User: The target is a MarR family DNA-binding transcriptional regulator from Roseobacteraceae.

Target sequence: MKQGIDDKRRMASVVLLERFVRDIYPIKHSKAIQPLQWSILRYLSEMPADRCEVRWIAEFLGLTRAPVTRAIATLEARNLVRQEINSQDARTKKVVLTEQGLHILASDPIILAAERIRQLSEPDQEQFMKSIRTLALKFGSDESEQY

Starting nanobody, numbered sequentially like the target: EVQLVESGGGVVQPGGSLRLSCAASGFTFSSETMYWYRQAAGIERELIASIVGTGYSNYVKSVKGRFTISRDNSENTMYLQMNSLRAEDTGLYYCAKDYYLDIDVDVPNIQESLYWGQGTLVTVSS

A model of the two together, with the target as the first chain:
Amino acid sequence: MKQGIDDKRRMASVVLLERFVRDIYPIKHSKAIQPLQWSILRYLSEMPADRCEVRWIAEFLGLTRAPVTRAIATLEARNLVRQEINSQDARTKKVVLTEQGLHILASDPIILAAERIRQLSEPDQEQFMKSIRTLALKFGSDESEQY
Amino acid sequence: EVQLVESGGGVVQPGGSLRLSCAASGFTFSSETMYWYRQAAGIERELIASIVGTGYSNYVKSVKGRFTISRDNSENTMYLQMNSLRAEDTGLYYCAKDYYLDIDVDVPNIQESLYWGQGTLVTVSS
């Protein structure tokens, strides 16, 4: 294992990943959907309805509830989501995509980012996905979650 | 002129499978997001699946895992593979596409901004 491959190249790789992620969200006009709002919409489309409460969304995103609640309120004002009383616990609400919310997901910037990964060779895609999964997963993480 | 023509509907028993097709013409199919909607008697049309030009797809939860949307851009055709069919899947199935305009999130009635096919009937009965 060589020292030279090593800390400087690892740091440069992280800088490039940061730029890659930043470039997902191009400069937009004042009504642009913000990155946290995209993350919430994406989560709602992928997760079971009983996992679509603020607490579960916040837990998944690694955030406290307050910013998630504010983002959901903004999405609701834009008619992209709706909150419904949870039939299993009337003290809680579940968050549901509207028809308009499902439509806007076709314009999710992550789609183009994923297409850039497809441009790699098949072995490189496999190694990239394996490596990212290793770096991102915590021990004891829920294996049923998709990402 | 935009034309969308569905086919493949029919009568099938619960638990059965059907594959619907939507033949498209009059636009650059490979660059457009396409949709499947369905309408049961006495109910509004509901969006059930979408697919972008590159193949990325989304589903409503009631069909996720049972239905698969796909496209063949060389044949200008979209498909819906329907498995494990249930009585509540009975209805008229439509393919649809967005207007190619600068549509923002404030479109007040999204279904009025779509182009529609004529529909194909799916009946799930024993």

Model: Every structure and every effect on binding here comes from computation, not experiment.

User: Is Val52→Thr/Thr54→Ser in the nanobody favourable or unfavourable for binding?

Model: Neither; it is predicted to be neutral, so the starting design remains the reference. In CDR2, Val52 rests against target Ala106 and Ile111, while the more polar threonine keeps only Ala106. Thr54 lies against target Glu115, whereas the smaller serine just grazes Glu115 and Ile111.

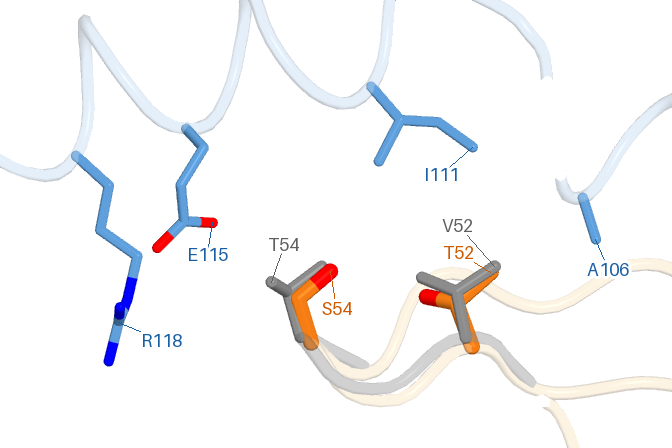
Val52→Thr/Thr54→Ser is shown with old side chains gray, new ones orange, and target Ala106, Ile111, Glu115 and Arg118 blue. These views use one predicted model apiece and draw its polar contacts as dashes; a bond that most other predictions lack is treated as absent in the text.

User: If Val105→Pro were made, would binding suffer?

Model: No, it is expected to hold steady. This CDR3 residue trades contact with target Ile104 for contact with Leu80 and a backbone hydrogen bond to Gln100, apparently an even exchange. The reference stays.

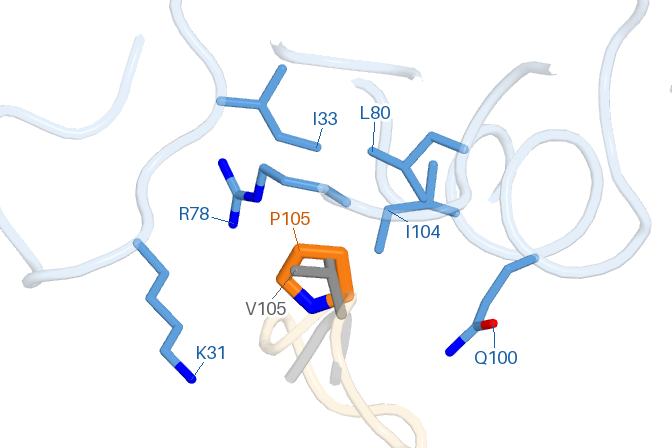
Val105→Pro is shown near target Leu80, Gln100 and Ile104.

User: Is binding impaired by Ile110→Ser?

Model: Yes, severely, in the prediction. Ile110 in CDR3 sits against target Glu99 and His103, and the serine variant cannot be placed reliably. Serine probably offers too little nonpolar surface to cover this patch.

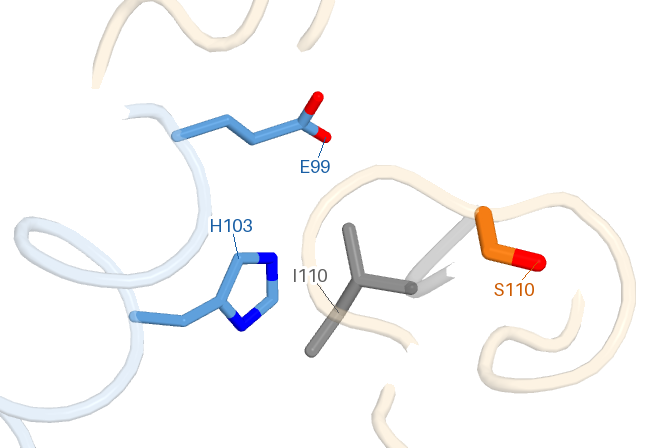
Ile110→Ser is laid onto the earlier pose beside target Glu99 and His103.

User: Is Tyr35→Thr/Tyr56→Leu favourable or unfavourable?

Model: Strongly unfavourable, as modelled. Tyr35 in CDR1 presses against target His103 and hydrogen-bonds to it, while Tyr56 in CDR2 touches target Ile111. With both rings gone there is no dependable pose, and the blame cannot be divided between them.

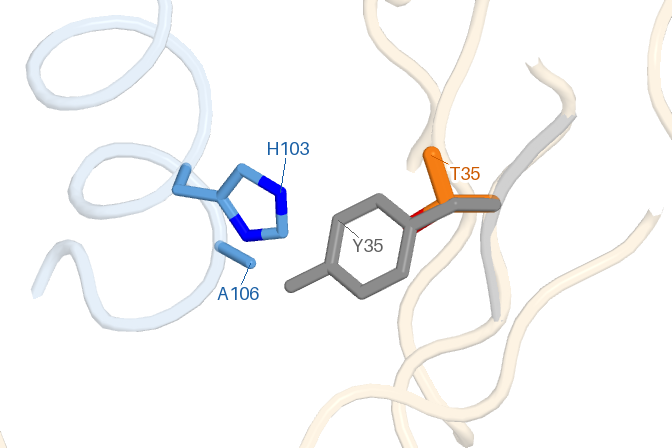
Tyr35→Thr is laid onto the earlier pose beside target His103 and Ala106.

User: Would binding suffer with Tyr56→Met alone?

Model: Yes, predicted binding suffers. The variant's position on the target is uncertain, so its contacts are unknown. A flat, rigid ring may cover target Ile111 better than flexible methionine does.

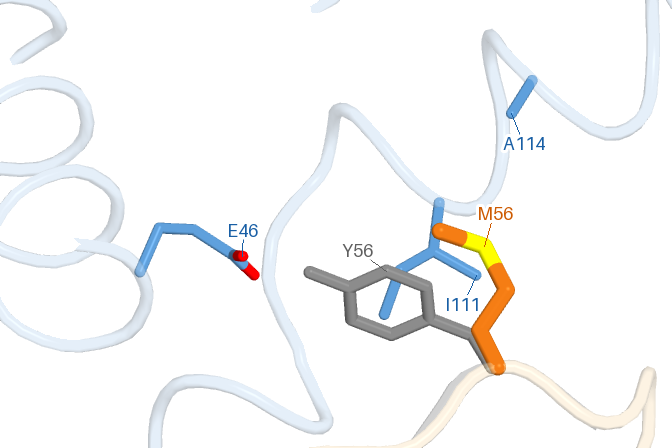
Tyr56→Met appears with target Glu46, Ile111 and Ala114.

User: Does Asp102→Glu/Ile110→Val impair binding?

Model: Not at all; predicted binding is enhanced, and this becomes the reference. Neither acid at CDR3 position 102 holds a steady target contact. Val110 keeps isoleucine's contact with target His103 but touches Gln100 instead of Glu99, and binder Asp98 gains a hydrogen bond to His103. The shorter nonpolar side chain may let the loop settle better, although neither replacement is tested alone.

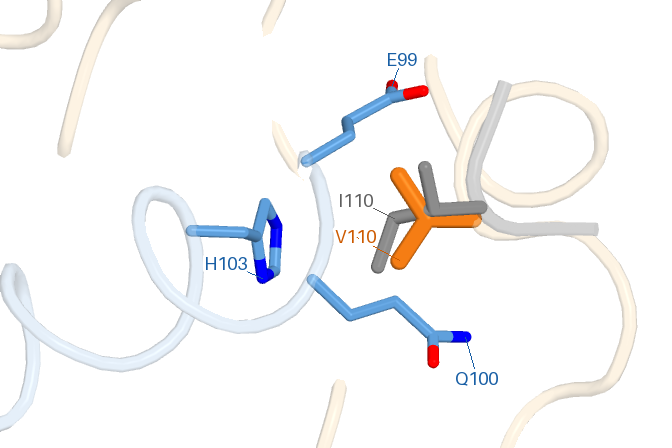
Ile110→Val appears with target Glu99, Gln100 and His103.

User: On this reference, is Val105→Pro favourable or unfavourable?

Model: Favourable, by the prediction, and it is carried forward. Here Val105 has no stable contact, whereas proline nestles against target Ile33 and Ile104, and binder Ile103 gains contact with target His103. The same replacement was neutral earlier, so proline's rigid ring seems to help only when the surrounding loop positions it suitably.

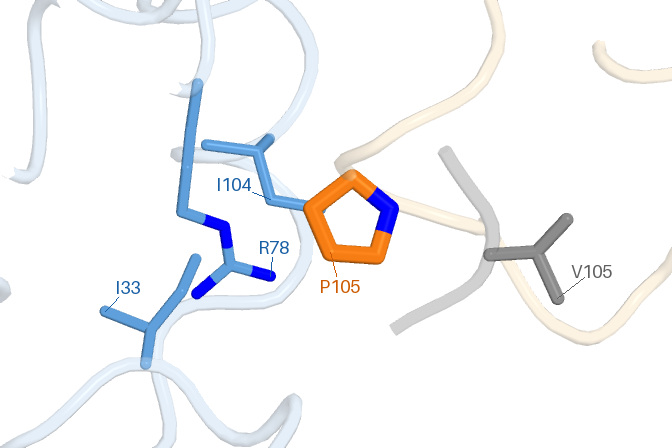
Val105→Pro is shown near target Ile33, Arg78 and Ile104, with the old binder laid onto the new pose.

User: If Gln111→Arg were made, would binding suffer?

Model: Yes, a large loss is predicted. Gln111 in CDR3 touches target Glu99 and hydrogen-bonds to it. Arginine still touches Glu99 and forms a salt bridge, so the contacts do not explain the loss. Its bulk, or the cost of stripping water from its charge, may outweigh the pairing.

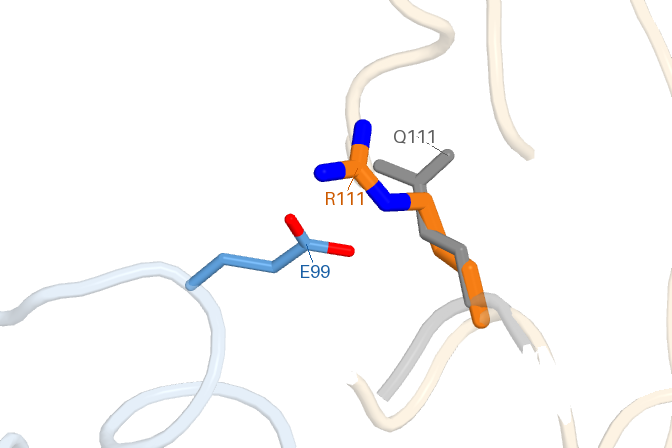
Gln111→Arg is shown beside target Glu99.

User: Is binding impaired by Thr33→Pro?

Model: No, modelled binding is enhanced, making this the new reference. Both residues meet target Ala106 from CDR1. The gains lie elsewhere: binder Asn58 hydrogen-bonds to target Ser45, and binder Lys64 to the backbone of target Glu46. Proline may restrain CDR1 in a way that seats the nanobody better.

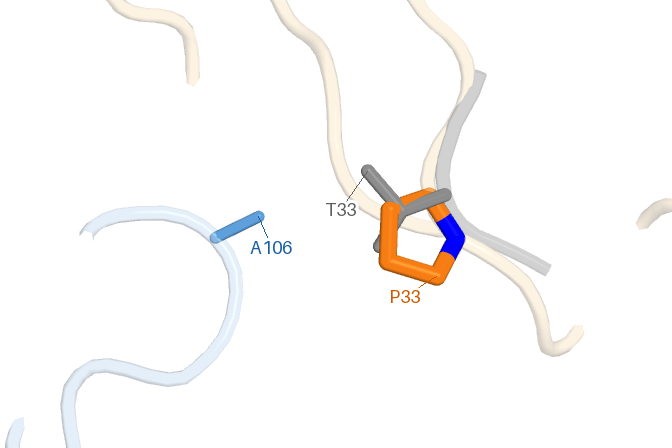
Thr33→Pro is shown beside target Ala106.

User: Is Val107→Asn/Val110→Asn favourable or unfavourable?

Model: Very unfavourable, as computed. Val107 makes a backbone hydrogen bond to target Gln100, and Val110 leans on Gln100 and His103. Neither asparagine keeps a steady contact. Neighbouring CDR3 residues find new partners, but binder Ile103, Pro105 and Gln111 lose their packing against target His103, Ile104 and Glu99, respectively. The polar pair seems to rearrange the loop.

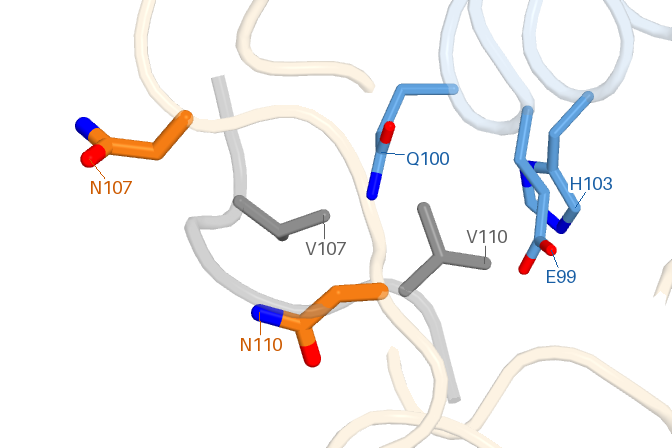
Val107→Asn/Val110→Asn appears with target Glu99, Gln100 and His103.

User: Would binding suffer with Asn58→Leu/Ser113→Asn?

Model: Yes, it is expected to suffer. Asn58 in CDR2 hydrogen-bonds to target Ser45 and touches Leu102 and Leu105. Leucine keeps only Leu105, although binder Tyr56 gains a hydrogen bond to target Glu46. CDR3 position 113 has no steady contact either way, so the lost amide at 58 is the likelier cause, though unproven.

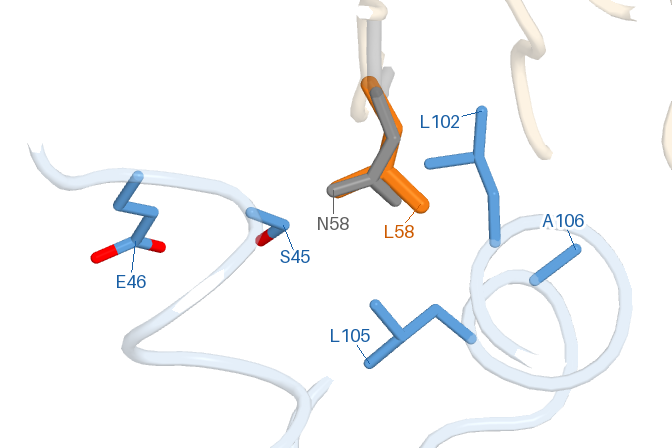
Asn58→Leu appears with target Ser45, Glu46, Leu102 and Leu105.

User: Is binding impaired by Pro33→Ile?

Model: Yes, impaired in the prediction. Isoleucine still meets target Ala106, but binder Asn58 loses contact with target Leu105, and binder Lys64 loses its bond to the backbone of target Glu46. Since threonine, isoleucine and proline all reach Ala106, proline's advantage probably lies in backbone shape.

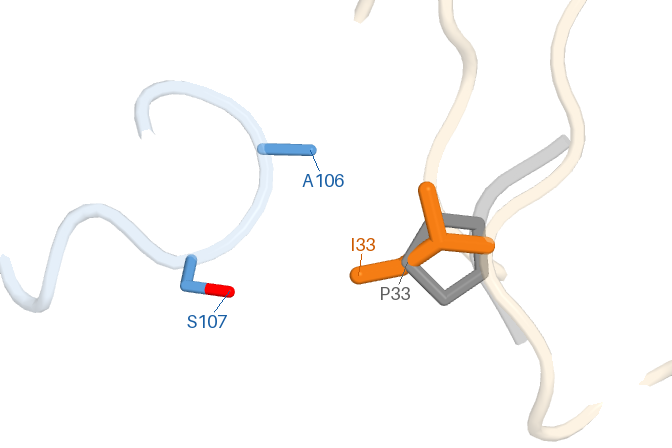
Pro33→Ile is shown near target Ala106 and Ser107.

User: Is Pro108→Asp favourable or unfavourable?

Model: Neither; computed binding is about the same, and the reference keeps proline. Both residues merely brush target Gln100, suggesting a tolerant spot in CDR3. A salt bridge appears between binder Asp106 and target Lys31, without evident benefit.

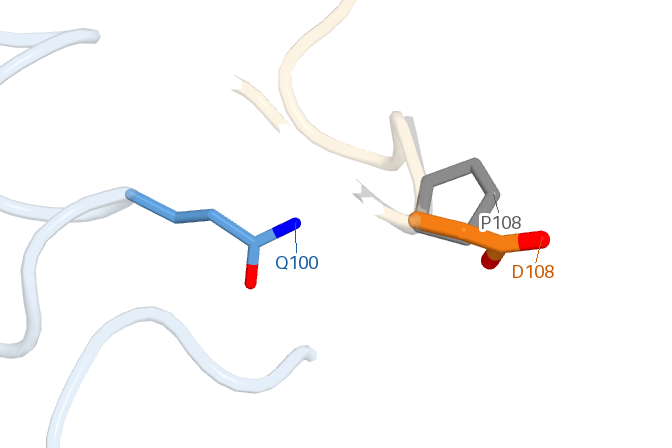
Pro108→Asp is shown beside target Gln100.

User: If Tyr59→Phe/Asp98→Tyr were made, would binding suffer?

Model: Yes, weaker binding is predicted. Either ring at CDR2 position 59 only skims target Leu102. In CDR3, tyrosine rests against target His103 but gives up Asp98's hydrogen bond to it. Binder Thr54 and Tyr56 gain contacts, while Val52 and Lys64 lose some. His103 may prefer a polar partner at 98, but this round does not isolate that replacement.

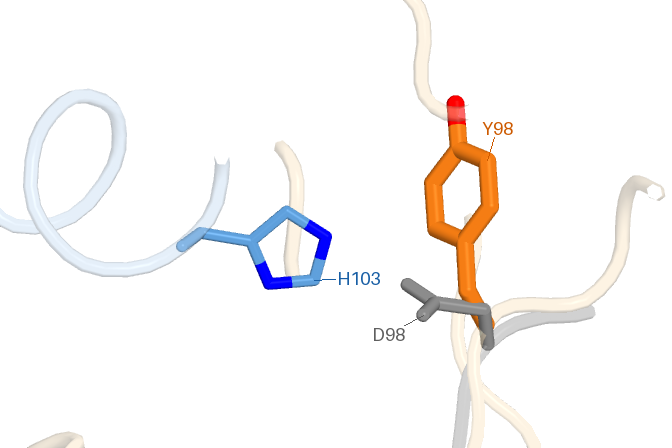
Asp98→Tyr is shown beside target His103.

User: Does Tyr35→Pro/Tyr59→Asp impair binding?

Model: Yes, modelled binding is greatly impaired, and no trustworthy pose emerges. Tyr35 hydrogen-bonds to target His103 and covers His103 and Ala106, whereas Tyr59 hardly reaches target Leu102. Proline removes the aromatic ring and may distort the strand, though the new charge at 59 could also contribute.

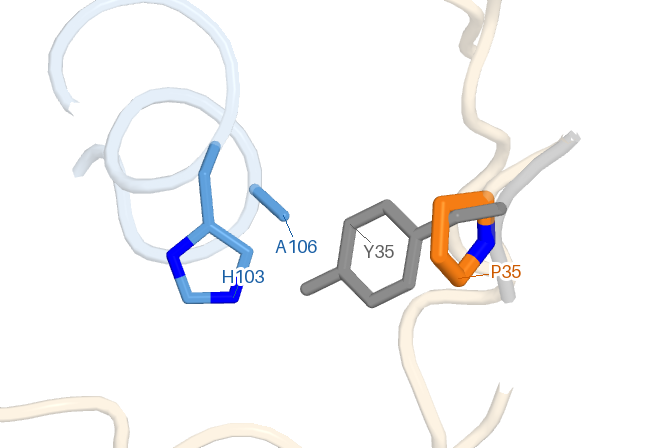
Tyr35→Pro is laid onto the earlier pose beside target His103 and Ala106.

User: Is Pro33→Thr/Asp106→Asn favourable or unfavourable?

Model: Strongly unfavourable in the prediction, with no reliable placement. Pro33 touches target Ala106, and Asp106 in CDR3 forms a salt bridge with target Arg78 that neutral asparagine cannot reproduce. Earlier references had defined poses with Thr33, which suggests that losing the charge adds to the cost of losing proline.

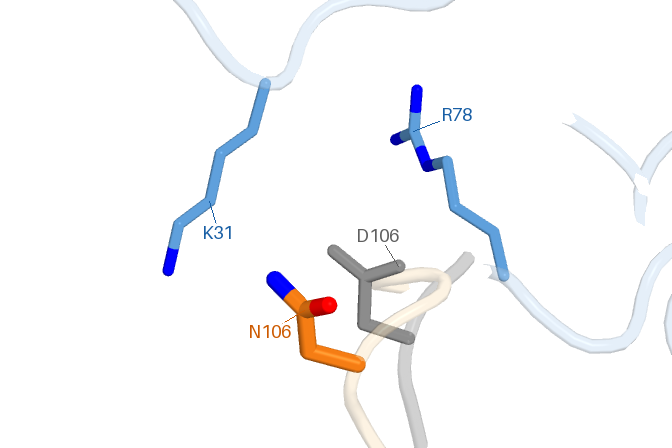
Asp106→Asn appears with target Lys31 and Arg78.

User: Would binding suffer with Tyr35→Asp?

Model: Yes, predicted binding falls sharply, and the pose becomes uncertain. This single replacement shows that position 35 matters in itself. Aspartate can accept hydrogen bonds but, like threonine and proline, probably lacks the reach and surface to span target His103 and Ala106.

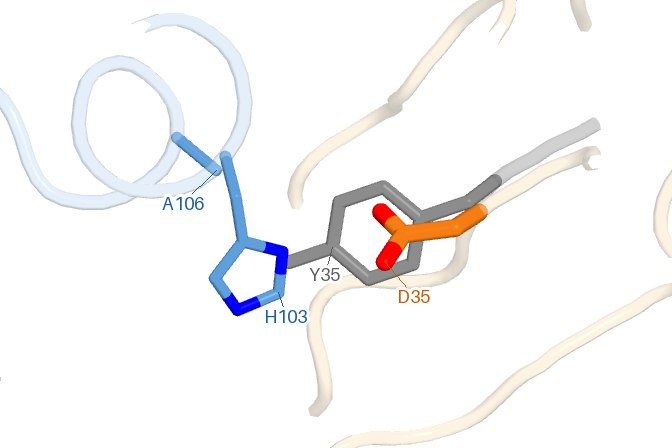
Tyr35→Asp appears with target His103 and Ala106.

User: Is binding impaired by Asp106→Tyr/Val110→His?

Model: Yes, heavily, as computed. Tyr106 touches target Lys31 and Arg78, but replaces the Arg78 salt bridge with a hydrogen bond. His110 keeps valine's contacts with target Gln100 and His103 and adds packing and a hydrogen bond to Glu99. Meanwhile binder Gln111 loses its packing against Glu99, and binder Lys64 its bond to the backbone of target Glu46. Lost charge, crowding or both may outweigh the added contacts.

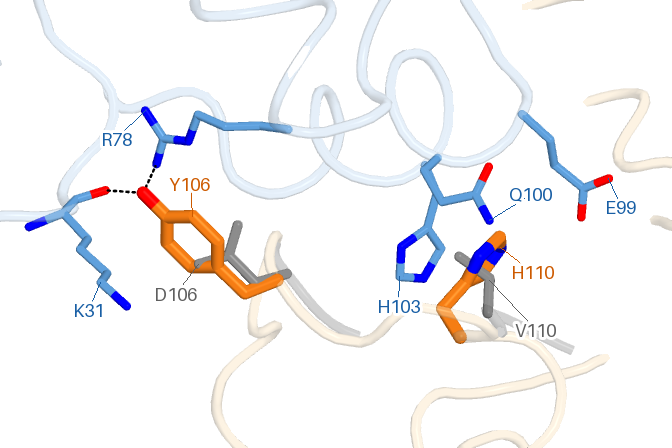
Asp106→Tyr/Val110→His appears with target Lys31, Arg78, Glu99, Gln100 and His103.

User: Which design is best overall?

Model: The reference carrying Thr33→Pro/Asp102→Glu/Val105→Pro/Ile110→Val, which is predicted to bind far better than the start and has a confidently modelled interface.

Its sequence: EVQLVESGGGVVQPGGSLRLSCAASGFTFSSEPMYWYRQAAGIERELIASIVGTGYSNYVKSVKGRFTISRDNSENTMYLQMNSLRAEDTGLYYCAKDYYLEIDPDVPNVQESLYWGQGTLVTVSS

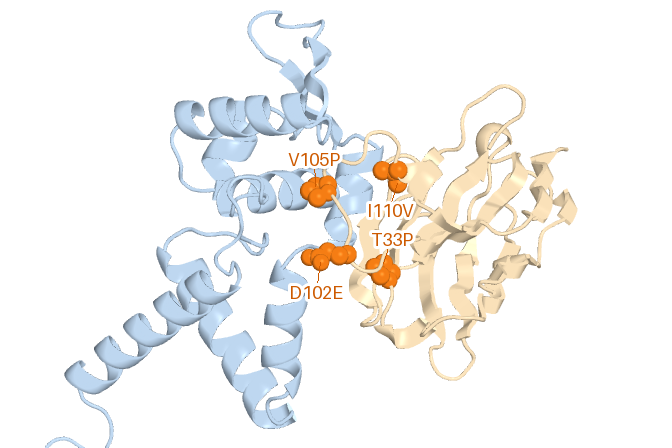
The whole complex shows the target in pale blue and the binder in pale orange, with side chains that differ from the start as orange spheres.

User: What does this target want from a binder?

Model: The predictions favour a close fit around the target's helical surface at Glu99, Gln100, His103 and Ala106. On the binder, that means tyrosine at 35, a compact nonpolar residue such as valine at 110, and glutamine rather than arginine at 111. Proline suits 33, and also 105 once Glu102 and Val110 are present, while tyrosine at 56 covers target Ile111.

Paired replacements give more tentative support to binder Asp98, Asn58 and Asp106 as polar partners for target His103, Ser45 and Arg78, respectively. Framework residues Tyr37, Leu47, Lys61 and Lys64 also carry the modelled interface, though no round varies them.

The predictions disfavour shrinking Tyr35, putting polar residues at 110 and, less certainly, removing the charge at 106. They also caution against counting on an added salt bridge or hydrogen bond, which can accompany unchanged or much weaker predicted binding.